The target was the DNA polymerase beta domain protein region from Bacteria.

Target sequence: MGIRELLDQQRSEILRIAAQHGAYNVRVFGSVARGEAQPDSDIDLLVELESSRSLLDRVALMQDLEDLLGIKVEVATEKGLQASIRDRILSEALPL

Starting antibody Fv, with its heavy chain (HC) and light chain (LC) each numbered sequentially: VH: EVQLVESGGGLVQPGGSLRLSCVASGFTISKYEMNWVRQAPGKGLEWLSYILSRGSFIYYADSVKGRFTISRDNAKNSMYLQMNSLRAEDTAVYYCVRIYFGFVERRVVYTDFSWGQGTLVTVSS VL: DIVMTQSPLSLPVTPGEPASISCRSSQSLHSGGRDLLDWYLQKPGQSPQLLIYLASNRASGVPDRFSGSGSGTDFTLKISRVEAEDVGVYYCMQLNDHLTFGQGTRLEIK

Here is the predicted structure of the unmutated complex.
Amino acid sequence: MGIRELLDQQRSEILRIAAQHGAYNVRVFGSVARGEAQPDSDIDLLVELESSRSLLDRVALMQDLEDLLGIKVEVATEKGLQASIRDRILSEALPL
Amino acid sequence: EVQLVESGGGLVQPGGSLRLSCVASGFTISKYEMNWVRQAPGKGLEWLSYILSRGSFIYYADSVKGRFTISRDNAKNSMYLQMNSLRAEDTAVYYCVRIYFGFVERRVVYTDFSWGQGTLVTVSS
Amino acid sequence: DIVMTQSPLSLPVTPGEPASISCRSSQSLHSGGRDLLDWYLQKPGQSPQLLIYLASNRASGVPDRFSGSGSGTDFTLKISRVEAEDVGVYYCMQLNDHLTFGQGTRLEIK
């Protein structure tokens, strides 16, 4: 099963887990979003966090999604994007 | 035992370059966000950079942005800091730092930070 | 960035007497039912060592004379009876975003 197919299959559960950690506007970027994913590719997600949430919520969300999907997941926040890469990531990011 | 060992410090002239290494043992670096922190002689601690567990995002303090590059090689259980265009104010002990959070039922119940012993960088003519 | 302000910056203490160090953050560190503030001691010539995590929990091997309290934006580290081995610089550090540190409090024996 391809990574994009797995994300489509698990979409509702991913969004439910994200909401539990105060994460919304969940998007995929990187090789999966570009259609370049390999079997060993990681999943890169971009989220927004509620203002009361912290680094700990991002780490916990990442761990929960890795447990759900069985694939390494990195979670970045829009607030945390460095200016030099921000436009590229936002332009390639696709909603779940 | 968790250990972090920094190396690569030394004396360098202004405008020069150094590459710092941090080798981890007792744990697998690929599961952790890693940081560089420095301390100038007689001064407080200054955070410099962190790198996500897979390296997809890297963050720098303004004081080093554009001059320093953090990287990791998870296969070698190592992290690096490439320092270019060094200035006298970069003279400091440089630490690598691992962050660990212990969770129970999605709540943090424990935090732990592991620090290396540090490596001294002296930038002087 | 979250600014961490410590007071006092210098703390001369007579051995056997109590000491208290204050840390204030520019915004609340309360998140998920916890206060995301740690306390470190850097003894002379050593790397920093964790004393208190999440505002009030003693790290493993830290003596009972160290205690942390506070919430939100105001935090306190107390040493009930200062010993000679407690000399060093104490830092508070926030975990809410990337790391930021207080300026440090240098504890010295008078």

All structures and binding effects described here were computed, not measured.

## Trial 1: HC 56 and LC 31

Consider S to H at HC position 56, in CDR-H2, with S to E at LC position 31, in CDR-L1. The starting design could not be placed reliably on the target, so neither serine had known contacts. Relative to that design, predicted affinity was lowered, and the pair was dropped. The variant's placement was also uncertain, and the effects of the bulkier ring and the new negative charge could not be separated.

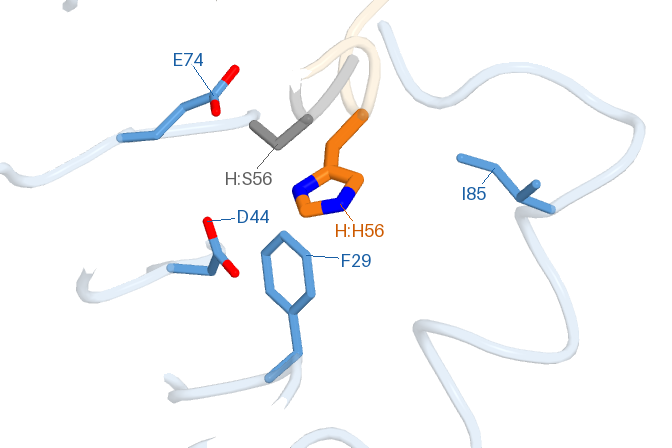
S to H at HC position 56, with the old side chain gray, the new one orange, and target F29, D44, E74 and I85 blue. Each close-up shows one of several predicted models, with close polar atoms joined by dashes; the discussion ignores those that don't recur across predictions.

## Trial 2: HC 56

For S to K at HC position 56, which replaced a small hydroxyl-bearing side chain with a long, positive one, predicted binding was about steady. No trustworthy pose emerged to show whether the lysine had found a partner, and the serine stayed.

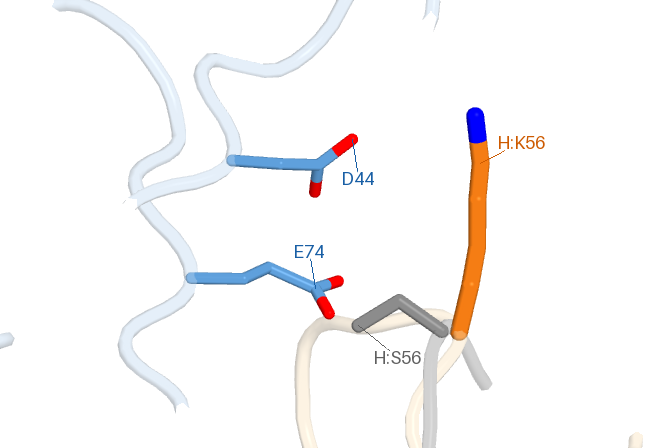
S to K at HC position 56, with target D44 and E74.

## Trial 3: LC 98

Had the binder taken on H to F at LC position 98, in CDR-L3, the expected result would have been little change in binding. The substitution traded a polar ring for a hydrophobic one, but neither could be assigned contacts. It was not kept.

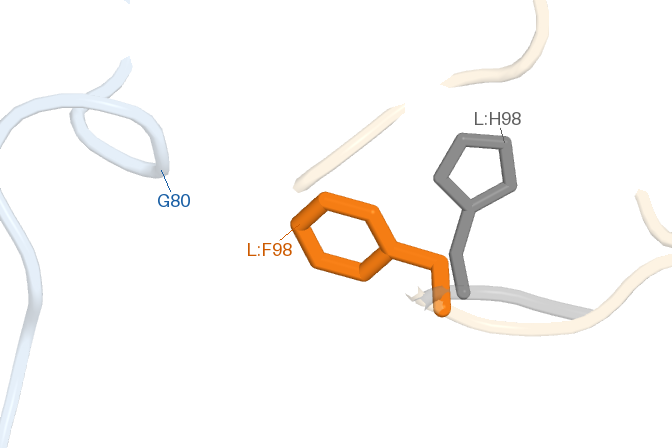
H to F at LC position 98, with target G80.

## Trial 4: LC 95

The L to I substitution at LC position 95, also in CDR-L3, was roughly neutral for predicted affinity. Isoleucine preserved size and hydrophobicity while moving the branch point, which may explain the tolerance. The binding geometry remained unresolved, and leucine was retained.

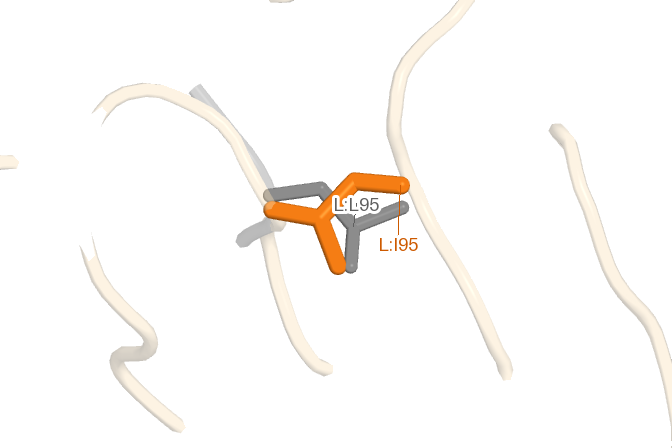
L to I at LC position 95, with no target residue near enough to draw.

## Trial 5: HC 59 and HC 101

Consider Y to T at HC position 59, in CDR-H2, with F to A at HC position 101, in CDR-H3. Against the best design so far, still the starting one, modelled affinity was lowered. Removing two aromatic rings may have cost useful packing surface, though there was no dependable pose to check this against. Both rings stayed.

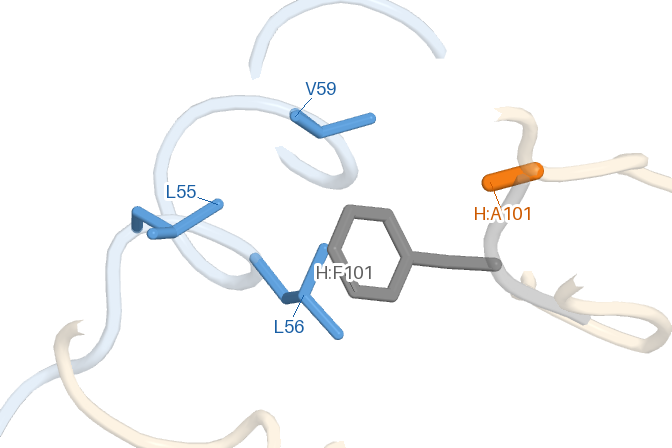
F to A at HC position 101, with target L55, L56 and V59.

## Trial 6: LC 36 and LC 97

For L to F at LC position 36, in CDR-L1, with D to S at LC position 97, in CDR-L3, computed binding was lower. One substitution added bulk and the other removed a negative charge. Without reliable contacts before or after, the cause was left open, and neither was carried forward.

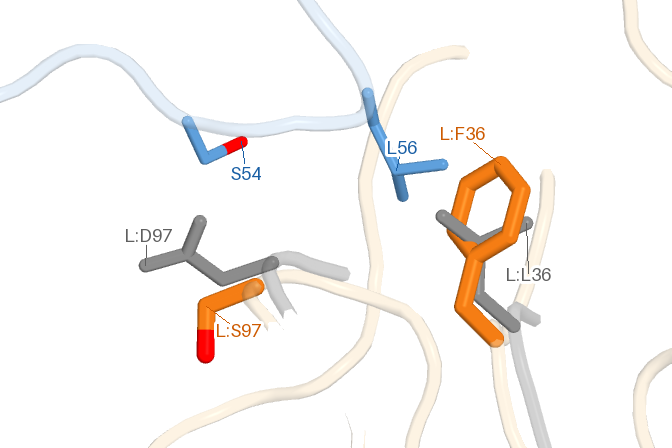
D to S at LC position 97 and L to F at LC position 36, with target S54 and L56 and the old binder overlaid on the new pose.

## Trial 7: HC 52 and LC 31

Had the binder adopted L to H at HC position 52, in CDR-H2, and S to D at LC position 31, the predicted result would have been a loss of binding. Contacts again could not be assigned, and the pair was discarded. An acidic residue at LC position 31 had now accompanied two losses, though always alongside another substitution.

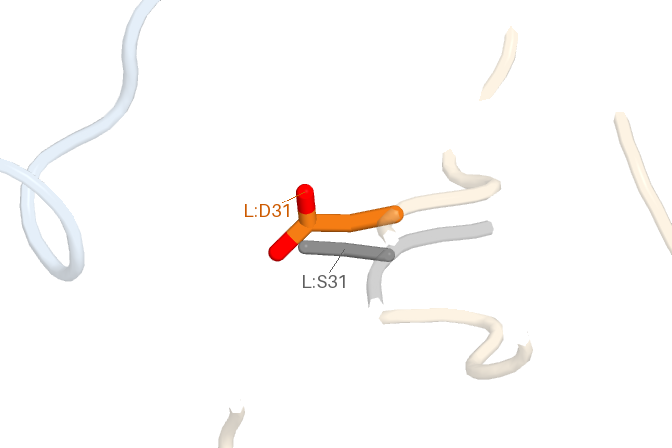
S to D at LC position 31, with the old binder overlaid on the new pose and no target residue near enough to draw.

## Trial 8: HC 106 and LC 30

The substitutions R to G at HC position 106, in CDR-H3, and H to L at LC position 30, in CDR-L1, were together about neutral for predicted affinity. The pose was too uncertain to explain why such different side chains were tolerated. The starting design remained the best design so far.

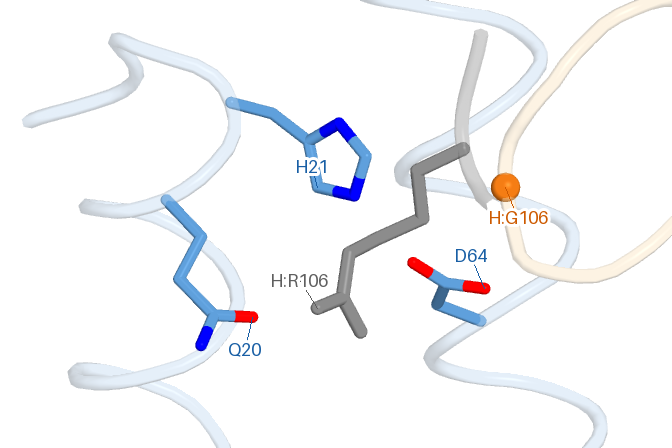
R to G at HC position 106, with target Q20, H21 and D64.

## Trial 9: HC 103 and LC 32

Consider F to R at HC position 103, in CDR-H3, with G to N at LC position 32, in CDR-L1. Neither old residue had established contacts. Predicted affinity was greatly raised, and this became the best design so far.

The binder now had an interpretable pose. HC R103 formed salt bridges with target D64 and D67, and both packed against and hydrogen-bonded to target Q63. LC N32 only grazed target S52, R53 and D57. The aspartates at target positions 64 and 67 lay about one helical turn apart, a spacing suited to arginine's broad, positive tip. That made HC R103 the more plausible contributor, although neither substitution was tested alone.

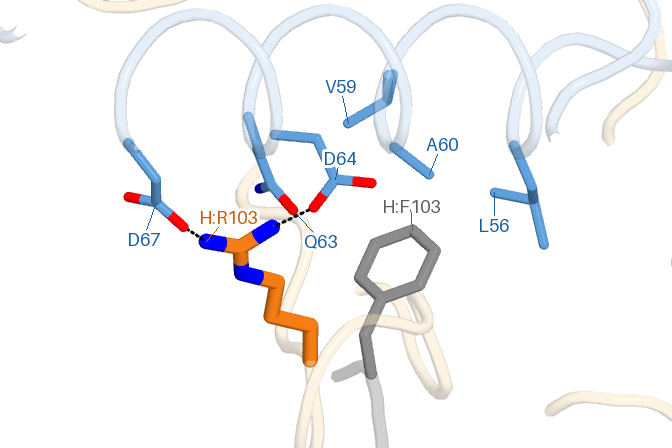
F to R at HC position 103, with target L56, V59, A60, Q63, D64 and D67.

## Trial 10: HC 58 and LC 96

This trial combined I to A at HC position 58, in CDR-H2, with N to F at LC position 96, in CDR-L3. The isoleucine had brushed target G80 and Q82, and the asparagine had lightly touched target R53, S54 and L55. For this pair, predicted binding was higher, and both were carried forward.

LC F96 lay against target S52, R53 and S54, and its backbone hydrogen-bonded to that of target L55. HC A58 kept only faint contact with target Q82. Elsewhere, HC S56 gained a backbone hydrogen bond to target E74, and HC Y59 settled against target G80, although some CDR-H3 contacts disappeared, including the bridge from HC R103 to target D67. The new ring probably covered the target loop better, while the smaller alanine may have let CDR-H2 sit closer.

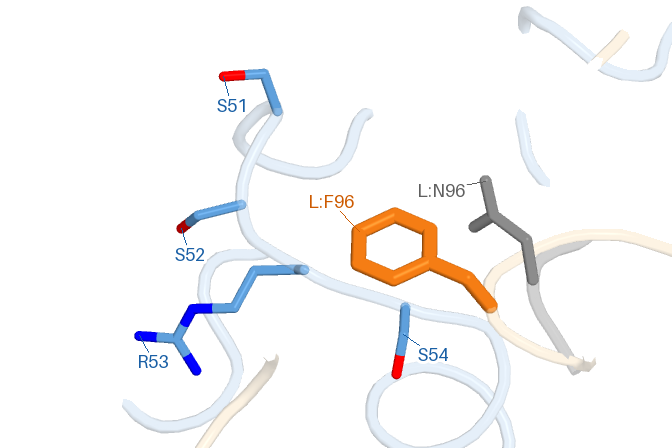
N to F at LC position 96, with target S51, S52, R53 and S54.

## Trial 11: HC 55 and HC 103

The substitutions were G to Y at HC position 55, in CDR-H2, and R to P at HC position 103. The glycine had skimmed target E74, while the arginine had packed against target A60 and Q63, hydrogen-bonded to Q63 and paired with D64. Had the binder taken on both, the expected result would have been weaker binding, so neither was kept.

HC Y55 packed against target F29 and D44 and hydrogen-bonded to D44, but HC L52 and S56 lost their contacts with target E74. HC P103 scarcely reached target Q63, although HC V104 took up contacts with target A60 and Q63. Proline could not replace the salt bridge and may have constrained the loop, so the losses plausibly outweighed the new contacts.

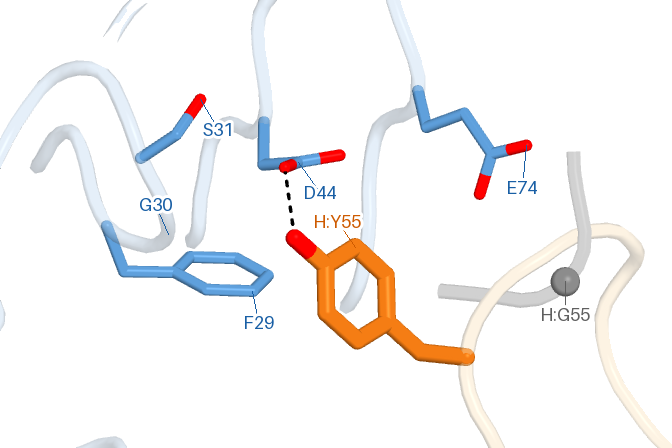
G to Y at HC position 55, with target F29, G30, S31, D44 and E74.

## Trial 12: HC 31

K to D at HC position 31, in CDR-H1, replaced a lysine that had no consistent target contact. The substitution enhanced predicted affinity and joined the best design so far.

HC D31 made only glancing contact with target K72. HC R103 regained its bridge to target D67, HC V108 replaced it against target A60, and HC R106 lost a bridge to target D64. Reversing the charge near target K72 may have turned repulsion into attraction, though the direct contact was too slight to settle the matter.

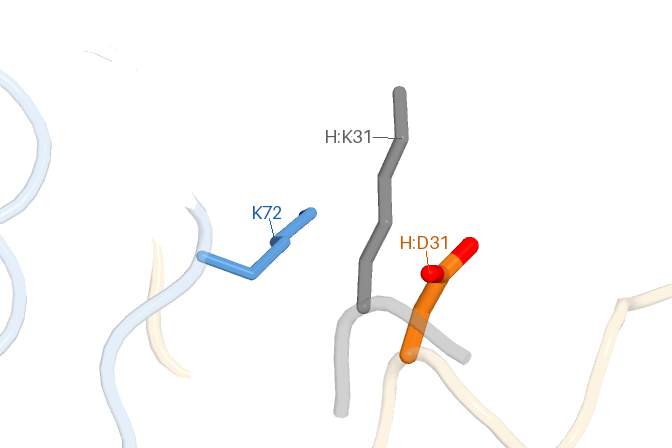
K to D at HC position 31, with target K72.

## Trial 13: HC 57 and LC 97

Consider F to P at HC position 57, in CDR-H2, with D to S at LC position 97. The phenylalanine had rested on target A76 and L81, and the aspartate had formed a salt bridge with target K79. Relative to the best design so far, computed affinity was lowered, and the pair was dropped.

HC P57 kept those packing partners and added target I89, but HC S56 lost its hydrogen bonds to target E74. LC S97 merely brushed target L55. The missing salt bridge offered a plausible cause, consistent with trial 6, though proline's restricted backbone could also have contributed.

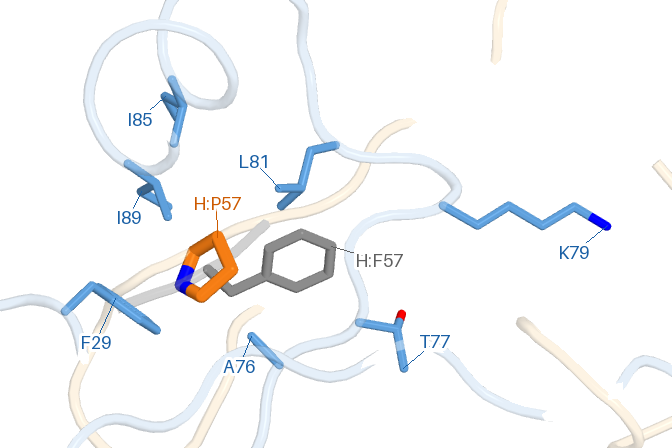
F to P at HC position 57, with target F29, A76, T77, K79, L81, I85 and I89.

## Trial 14: HC 56 and LC 36

Here S to K at HC position 56 accompanied L to V at LC position 36. The serine had packed against target F29 and hydrogen-bonded to target E74, and the leucine had rested on target L56. For this pair, modelled binding was roughly steady, and neither was adopted.

HC K56 formed a salt bridge with target D44, HC F57 picked up target F29, and LC V36 still reached target L56. Exchanging one acidic partner for another may have balanced out, in keeping with the lysine's neutral result in trial 2.

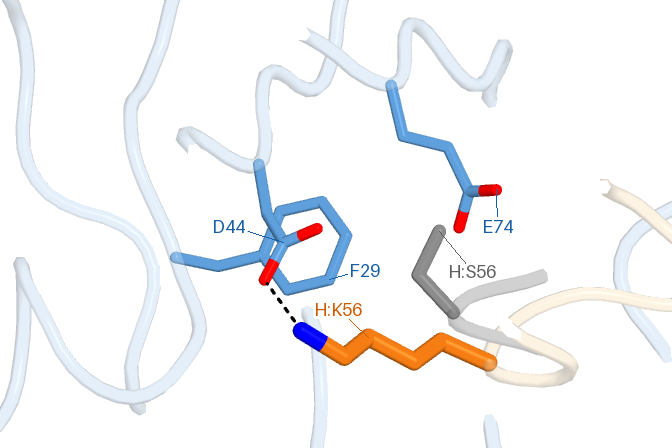
S to K at HC position 56, with target F29, D44 and E74.

## Trial 15: HC 53

S to T at HC position 53 altered a CDR-H2 residue that held target E74 through backbone and side-chain hydrogen bonds. Had the binder taken it on, the predicted result would have been essentially unchanged binding. Threonine preserved both kinds of bond, and its extra methyl group apparently added little. Serine stayed.

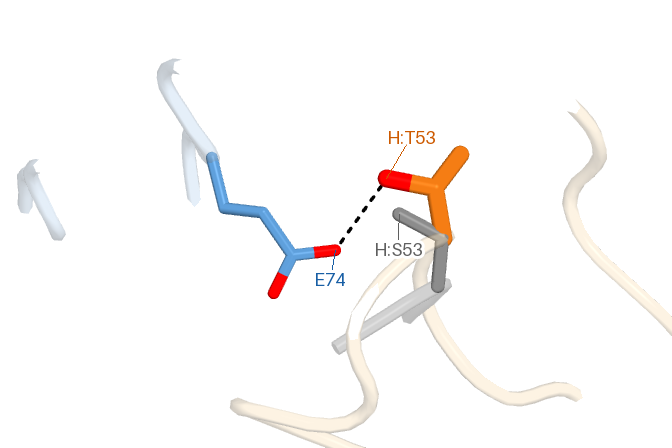
S to T at HC position 53, with target E74.

## What the predictions favored

The best design overall came from trial 12 and was predicted to bind far better than the start, with moderate confidence in its interface. Its HC carried K to D at position 31, I to A at 58 and F to R at 103. Its LC carried G to N at position 32 and N to F at 96.

Final sequence: VH: EVQLVESGGGLVQPGGSLRLSCVASGFTISDYEMNWVRQAPGKGLEWLSYILSRGSFAYYADSVKGRFTISRDNAKNSMYLQMNSLRAEDTAVYYCVRIYFGRVERRVVYTDFSWGQGTLVTVSS VL: DIVMTQSPLSLPVTPGEPASISCRSSQSLHSNGRDLLDWYLQKPGQSPQLLIYLASNRASGVPDRFSGSGSGTDFTLKISRVEAEDVGVYYCMQLFDHLTFGQGTRLEIK

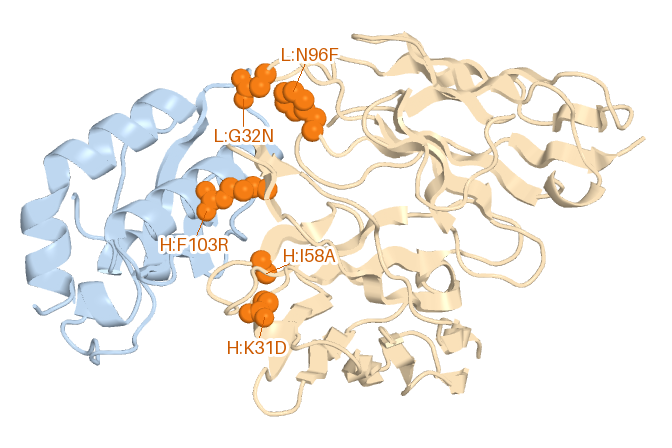
The final complex, with the target pale blue, the binder pale orange, and side chains that differ from the start as orange spheres.

The predictions favored matched charges around a hydrophobic patch. Nonpolar HC F101 and V108 and LC L36 and L95 covered target L55, L56, V59 and A60, with aromatic LC F96 on the adjoining loop. Positive HC R103 met target D64 and D67, and HC R54 met target D42. Negative HC E33 and LC D97 paired with target R58 and K79 respectively, while HC D31 lay near target K72. Small hydroxyl-bearing residues at HC 53 and 56 suited target E74, though lysine was tolerated at 56, and hydrophobic HC L52 and F57 packed nearby. Neutral, polar LC S31 and N32 hydrogen-bonded to target D57.

The predictions disfavored designs with an acid at LC 31, perhaps repelled by target D57, or with proline at HC 57 or 103. The same held for designs lacking the LC 97 charge or the rings at HC 59 and 101. Each of these cautions came from paired substitutions, so none was established for a single position.